The target is acetolactate synthase II small subunit IlvM, from bacteria.

Target sequence: MIHSLKLTVQQRPEVIERVLRVTRHRGFTVTQMQMRMNDDTSLSLDMEVDSERAIELLSNQLNKLIDVTQCMVLLPLNLQQQKVHA

Starting antibody Fv, with heavy (HC) and light (LC) chains each numbered sequentially: VH: QVQLVQSGAEVKKPGASVKVSCRASGYTFTDQDISWVRQAPGQGLEWMGWIHPDDGDADYSQKLQGRVTMTTDTSTNTVYMELRTLQSDDTAVYYCARETYSDSDYYYSEGLDVWGQGTTVTVSS VL: DVVMTQSPLSLPVTLGQPASISCRSSQSLLDSDGNNLLNWFQQGPGQSPRRLIYKGSTRASGVPDRFSGSGSGTDFTLKISRVEAEDVGVYYCMQHLRYPYTFGGGTKVEIK

Predicted complex (target, then binder):
């Protein structure tokens, strides 16, 4: 199953590496990732991940991290419908 | 039987460092995080940080950033906690504790289930 | 950081009588699946902490059924239905929703 996540993270040296390690450790494969620095120097991270596991296993752990200020799970059907209509 | 066995008591002078070991047995060492928690005499519990033994990733409480380093040795199933630049208020019992998870492929943390016996570190002039 | 507040700080009890300990968090401890990420520990004199309750209300293996946990979100209670001599010690709640993990200040249970 493909899931989409939107994260806002504080920029510290190991944050992106830690996000990727947590994703791998929880059994999710990153299939797409886009990163953008915000005006306040925080990072916006859009990720698509693939796993048979429930997405909450990843999103709950990412929300636990000190440097992750927001982790939102986007609805997969909305992304599929958006691509079809675009 | 799951066990965490820690190294023995330490007496240190201010400014020194201490390195406490925590040896795990009875489970797959690389699958579960280890937290360190300390308790000053007559005080409550203070979480210090976590380490993931598989890749050595660690993070620490903001109070201790820069003074603490956690490492692992997967050949001996051992986690180390080193605290540098010791002061008298670092006098405490230091515990390692295992993060536990639900049975469903380690999906959800259920907190800290197994604790080591504690290591007393005394910092005195 | 999530602030954990316990009351009372000291709880003298008579053997065989009930005891009740309160723990309150500065924010909800529910994860997205509705699980409360709260542990209760007992620390006997000179001993390591022992986990009594996880998920706010589930007894850990080997814990007597006189111990029960209740509450959800921000308000949690640990109850001992009939206090025994071995129940003396300091009890702590701990949240593990977010790092840093934080503990309540402790409740010392004594036999009077």
């Amino acid at each position: 199953m493909i899931h989409s996540l939107k994260l806002t993270v504080q920029q510290r040296p190991e944050v992106i590496e830690r996000v990727l390690r947590v994703t791998r450790h929880r059994g999710f494969t990153v299939t797409q990732m886009q990163m953008r620095m915000n005006d306040d120097t925080s990072l916006s991270l859009d990720m698509e991940v693939d796993s048979e596991r429930a997405i909450e296993l990843l999103s709950n752990q990412l929300n636990k991290l000190i440097d992750v200020t927001q982790c939102m799970v986007l609805l997969p059907l909305n992304l599929q419908q958006q691509k079809v209509h675009a | 039987q799951v066990q965490l066995v820690q190294s023995g008591a330490e007496v240190k002078k201010p400014g020194a460092s201490v390195k406490v070991s925590c040896r795990a047995s009875g489970y797959t060492f690389t699958d579960q995080d280890i937290s360190w928690v300390r308790q000053a005499p007559g005080q409550g519990l203070e979480w210090m940080g976590w380490i993931h033994p598989d890749d050595g990733d660690a993070d620490y409480s903001q109070k201790l950033q820069g003074r603490v380093t956690m490492t692992t040795d997967t050949s001996t199933n051992t986690v180390y906690m080193e605290l540098r630049t010791l002061q008298s208020d670092d006098t405490a019992v230091y515990y390692c504790a295992r993060e536990t998870y639900s049975d469903s492929d380690y999906y959800y943390s259920e907190g800290l289930d197994v604790w080591g016996q504690g290591t007393t570190v005394t910092v005195s002039s | 950081d999530v602030v954990m507040t316990q009351s009372p700080l000291s709880l003298p009890v008579t053997l065989g009588q009930p005891a009740s300990i309160s723990c309150r968090s500065s924010q909800s401890l529910l994860d997205s699946d509705g699980n409360n990420l709260l542990n209760w520990f007992q620390q006997g004199p000179g001993q390591s902490p022992r986990r009594l309750i996880y998920k706010g209300s589930t007894r850990a293996s080997g814990v007597p059924d006189r111990f029960s946990g209740s509450g959800s979100g921000t308000d949690f209670t640990l109850k001992i239905s009939r206090v025994e001599a071995e129940d003396v010690g300091v009890y702590y709640c701990m949240q593990h929703l977010r790092y840093p993990y934080t503990f309540g200040g402790g409740t010392k249970v004594e036999i009077k």

All structures here are modelled, so every effect on binding is a prediction rather than a measurement.

Is HC D59K/Y106K likely to harm binding? In the starting design, HC D59 forms a salt bridge with target R18 while lying near the acidic target E14 and D67. HC Y106 makes a backbone hydrogen bond to target R26.

Result: Yes, likely very harmful. The variant has no reliable modelled pose, so its contacts are unknown. A lysine facing target R18 may turn attraction into repulsion, though either mutation could be responsible.

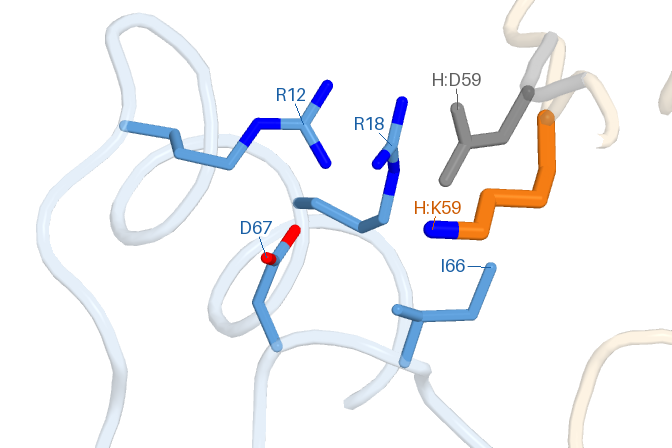
HC D59K, overlaid on the starting pose, with the old side chain gray, the new one orange and target R12, R18, I66 and D67 blue. Dashes in these pictures mark polar contacts in a single prediction; the text counts only contacts that most of the models share.

Does HC D55E/Y107D damage predicted binding? HC D55 forms salt bridges with target R21 and R24. HC Y107 rests against target R53 and L57 and makes a backbone hydrogen bond to target R26.

Result: It doesn't; predicted binding is about the same, and the starting design remains the current lead. HC E55 keeps both salt bridges, while HC D107 retains only the contact with target L57. The tyrosine appears dispensable here.

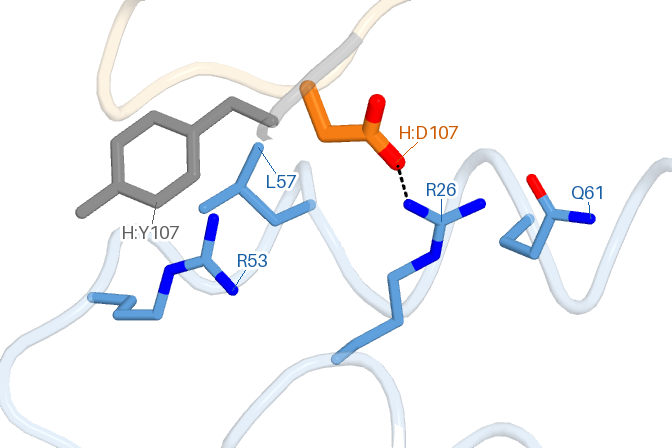
HC Y107D with target R26, R53, L57 and Q61.

Which is predicted to bind more tightly, the current lead or HC Y107D/LC R98H? HC Y107 contacts target R26, R53 and L57, and LC R98 hydrogen-bonds to the backbone of target N63 and L65.

Result: The current lead, by a wide predicted margin. The variant cannot be placed confidently. Since HC Y107D is tolerated alongside HC D55E, suspicion falls on LC R98H: histidine may be too short to reach the target backbone.

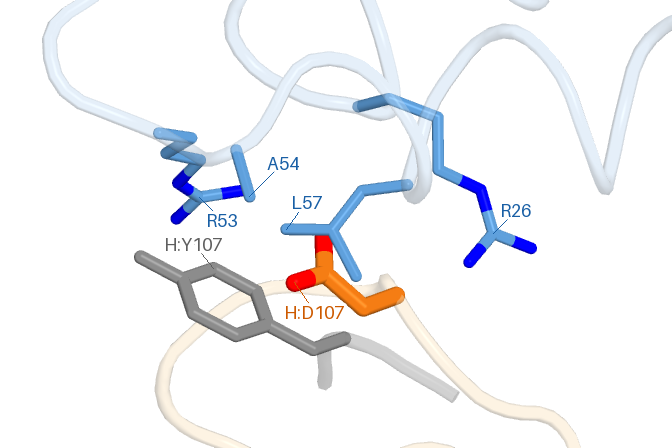
HC Y107D, overlaid on the starting pose, with target R26, R53, A54 and L57.

Is HC D57S/LC D33S likely to harm binding? HC D57 pairs with target R18 and R21 and leans on the latter. LC D33 sits against target E56, a like charge.

Result: Yes, likely harmful, and no dependable pose emerges. Serine at HC 57 offers neither charge nor much packing surface, which may outweigh any relief of repulsion near target E56.

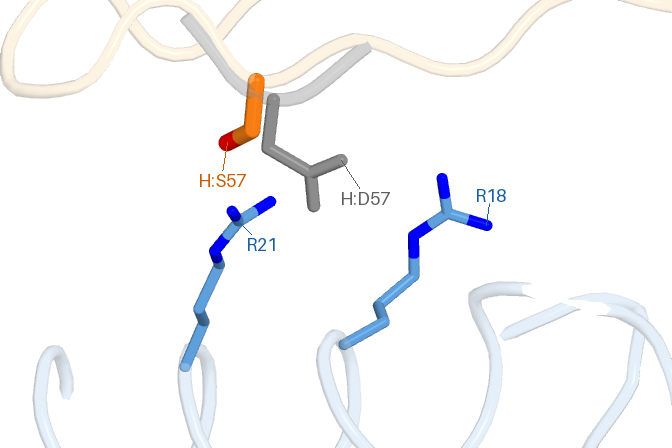
HC D57S, overlaid on the starting pose, with target R18 and R21.

Does HC D57L/Y101F/S109D damage modelled binding? HC D57 bridges to target R18 and R21, whereas HC Y101 only grazes target R26 and HC S109 hardly reaches target K64.

Result: It doesn't; predicted binding improves, and this becomes the current lead. HC L57 lies against target E14, E17 and R21, and HC F101 brushes target H25 and R26. HC D109 hydrogen-bonds to target Q61 and replaces HC E99 in a salt bridge with target K64, while HC D33 now pairs with target R21. These gains plausibly offset the lost bridges, though no mutation can be credited alone.

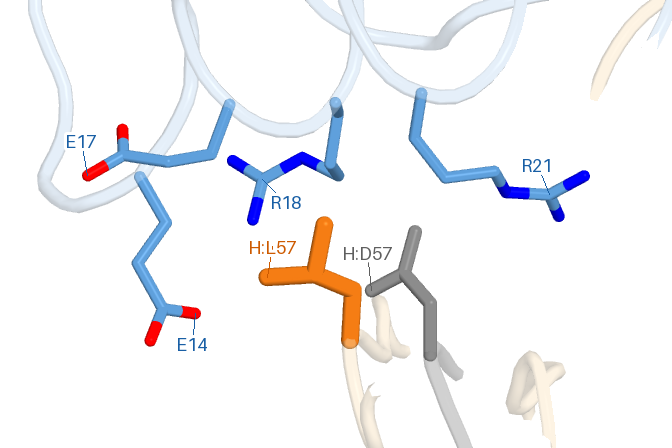
HC D57L with target E14, E17, R18 and R21.

Which is expected to bind more tightly, the current lead or HC Y106D/LC H96Y? HC Y106 now only skims target L57, and LC H96 makes a backbone hydrogen bond to target K64.

Result: The variant is predicted to, and both mutations are kept. HC D106 has no lasting contact, LC Y96 preserves the backbone bond, and LC R98 gains a hydrogen bond to the backbone of target V68. The mutated residues' contacts do not explain the gain, although extra negative charge may suit this basic surface.

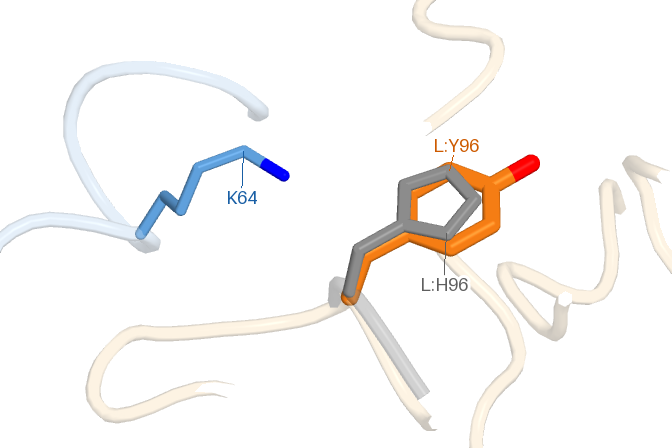
LC H96Y with target K64.

Is HC D33P/Y108S/D109V likely to harm binding? HC D33 pairs with target R21, HC Y108 has no stable contact, and HC D109 engages target Q61 and K64.

Result: Yes, likely very harmful. None of the new residues holds a steady contact, and LC Y101 loses its hydrogen bond to target K64. Removing two acids that face basic residues is the probable cause, and proline may also distort its loop.

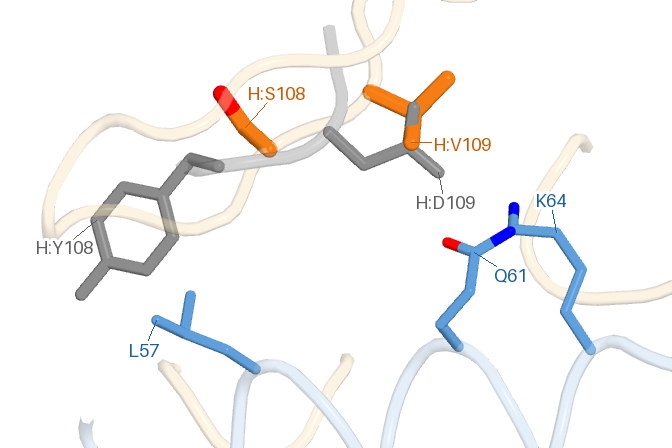
HC D109V/Y108S with target L57, Q61 and K64.

Does HC H52Q/HC F101H/LC D31L damage predicted binding? HC H52 touches and hydrogen-bonds to target R21. HC F101 sits against target H25, R26 and Q61, and LC D31 against target N60.

Result: It doesn't; computed binding improves, making this the current lead. HC Q52 rests on target H25, HC H101 hydrogen-bonds to target R26 and Q61, and LC L31 just grazes target N60. HC D33 loses its bridge to target R21, but both it and HC D54 gain hydrogen bonds to target H25. This rearranged polar network may explain the combined benefit.

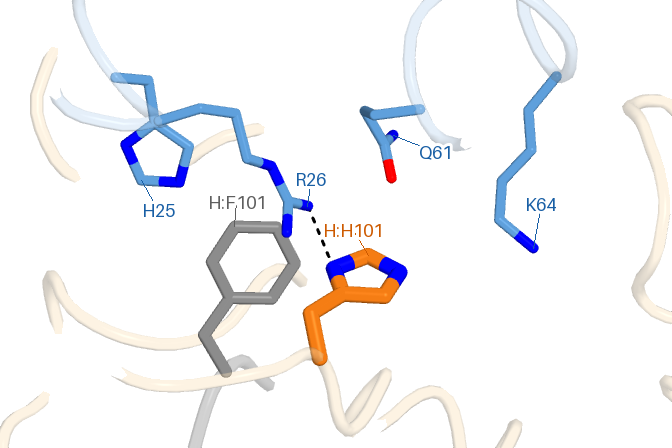
HC F101H with target H25, R26, Q61 and K64.

Which is expected to bind more tightly, the current lead or HC D59P/LC L97M/LC R98I? HC D59 forms salt bridges with target R12 and R18. LC L97 lightly touches target K64, and LC R98 hydrogen-bonds to the backbone of target N63, L65 and V68.

Result: The current lead is predicted to, by far, and the variant's placement is uncertain. Proline cannot form those salt bridges and isoleucine's side chain cannot donate hydrogen bonds, so two anchors probably disappear together.

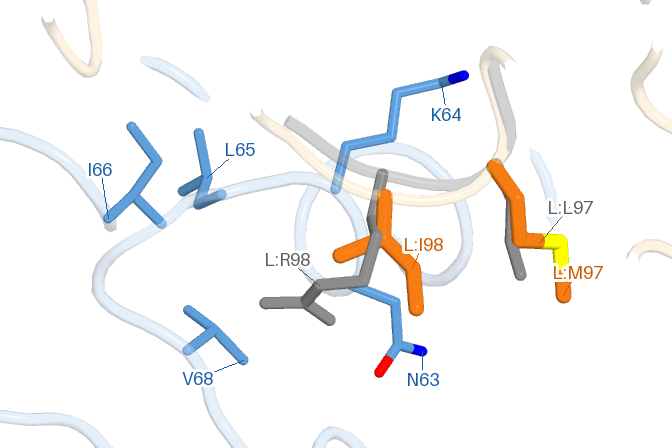
LC R98I/L97M, overlaid on the earlier pose, with target N63, K64, L65, I66 and V68.

Is HC L57E/H101F likely to harm binding? HC L57 lies along target R18 and R21, while HC H101 hydrogen-bonds to target R26 and Q61.

Result: No, likely beneficial, and both mutations carry forward. HC E57 keeps the packing and adds salt bridges to both arginines, though HC D55 loses its bridge to target R21. HC F101 settles against target R26 and L57. Glutamate plausibly combines leucine's reach with aspartate's charge, but its effect is not isolated.

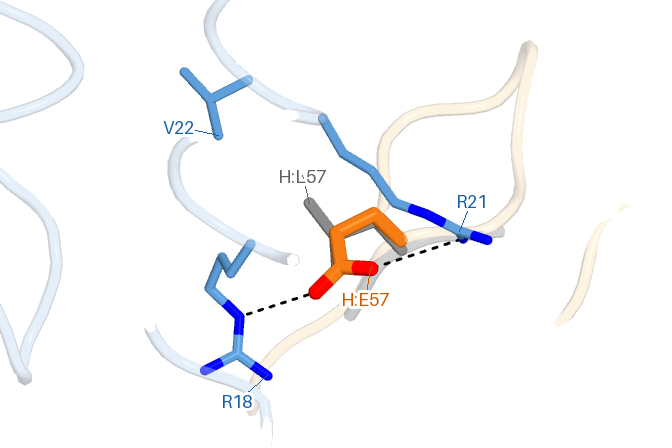
HC L57E with target R18, R21 and V22.

Does HC D55V/D109S damage computed binding? HC D55 lies against target R21 and R24, with a backbone hydrogen bond to the first and a salt bridge to the second. HC D109 pairs with target K64.

Result: It does; predicted binding suffers badly, and no trustworthy pose is found. The likely cost is the loss of charge pairing at two separate parts of the site.

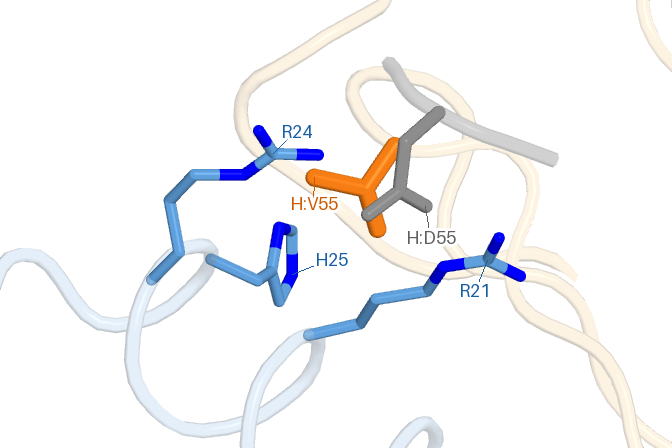
HC D55V with target R21, R24 and H25.

Which is predicted to bind more tightly, the current lead or HC W50Y/E57Q? HC W50 covers target V22 and L65, and HC E57 bridges to target R18 and R21.

Result: The current lead is expected to. The pose shifts, with HC Y50 only brushing target R18 and L65, and HC Q57 hydrogen-bonding to target E17. A smaller ring probably covers the hydrophobic patch less well, and a neutral amide cannot replace the salt bridges.

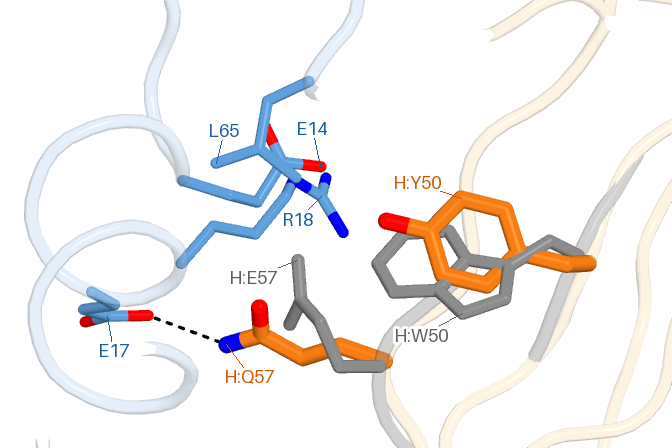
HC E57Q/W50Y, with the old binder overlaid on the new pose, beside target E14, E17, R18 and L65.

Is HC D33Y/Y107R/D109N likely to harm binding? HC D33 hydrogen-bonds to target H25 and pairs with target R26. HC Y107 rests on target E56 and L57, and HC D109 pairs with target K64.

Result: Yes, likely harmful. Only glancing contacts remain at these positions: HC Y33 with target V22 and Q61, HC R107 with target E56, L57 and N60, and HC N109 with target Q61 and K64. Losing two acids while adding an arginine probably suits this basic site poorly.

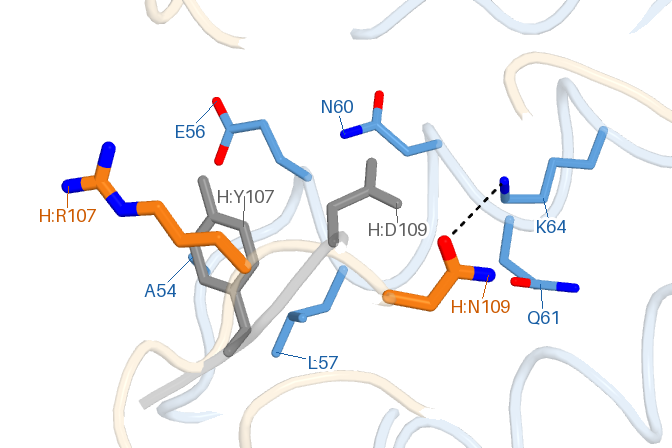
HC Y107R/D109N with target A54, E56, L57, N60, Q61 and K64.

Does HC P53V/LC L31P damage predicted binding? HC P53 makes only slight contact with target H25, as does LC L31 with target N60.

Result: It does; modelled binding suffers. Neither new residue keeps a steady contact. HC Q52 loses its hold on target R21 and V22, and HC W50 trades target L65 for target H25 and Q61. Removing one proline and adding another may reshape the loops and displace their neighbours.

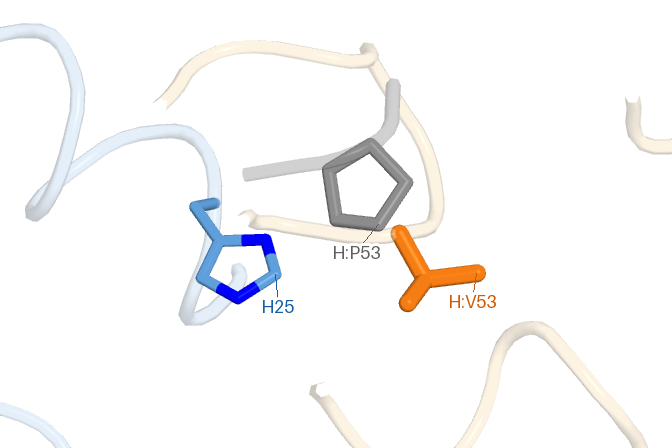
HC P53V with target H25.

Which is predicted to bind more tightly, the current lead or HC S104A/LC Y96F/LC L97F? HC S104 has no stable contact. LC Y96 makes a backbone hydrogen bond to target K64, which LC L97 grazes.

Result: The current lead, by a large computed margin. HC A104 still lacks a steady contact, LC F96 keeps the backbone bond, and LC F97 skims target N63 and K64. HC Q52 loses a hydrogen bond to the backbone of target R21, while LC R98 gains one to that of target I66. These small changes do not explain so large a drop.

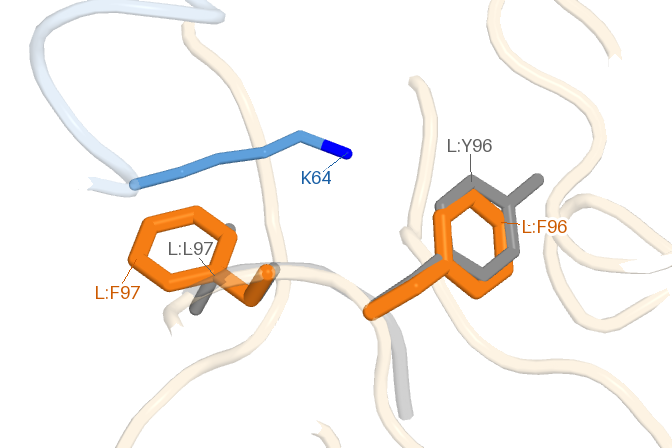
LC L97F/Y96F with target K64.

The best design overall is the lead established by HC L57E/H101F, which is predicted to bind far better than the start. Its net mutations are HC H52Q/D57E/Y101F/Y106D/S109D and LC D31L/H96Y.

Final sequence: VH: QVQLVQSGAEVKKPGASVKVSCRASGYTFTDQDISWVRQAPGQGLEWMGWIQPDDGEADYSQKLQGRVTMTTDTSTNTVYMELRTLQSDDTAVYYCARETFSDSDDYYDEGLDVWGQGTTVTVSS VL: DVVMTQSPLSLPVTLGQPASISCRSSQSLLLSDGNNLLNWFQQGPGQSPRRLIYKGSTRASGVPDRFSGSGSGTDFTLKISRVEAEDVGVYYCMQYLRYPYTFGGGTKVEIK

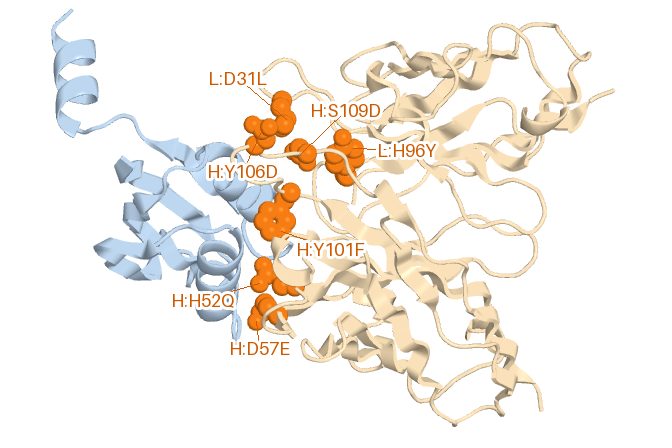
The whole final complex, with the target pale blue, the binder pale orange and side chains that differ from the start as orange spheres.

The predictions favor a binder that meets this target's basic residues with acids: HC E57 and D59 at target R18 (the glutamate also reaching target R21), HC D54 and D55 at target R24, HC D33 at target R26, and HC E99 and D109 at target K64. Glutamate appears acceptable at HC 55, and leucine can serve at HC 57.

They also favor aromatic packing, with HC W50 on target V22 and L65 and HC F101 on target R26 and L57, although histidine at HC 101 also features in an improved variant. LC Y96, Y99 and Y101 surround target K64, and a long hydrogen-bond donor, LC R98, holds the neighbouring target backbone.

The predictions disfavor variants that remove the acids at HC 33, 55, 59 or 109, put serine or glutamine at HC 57, shrink HC W50, replace LC R98, or add or remove loop prolines. Because every variant combines mutations, each of these preferences is an inference.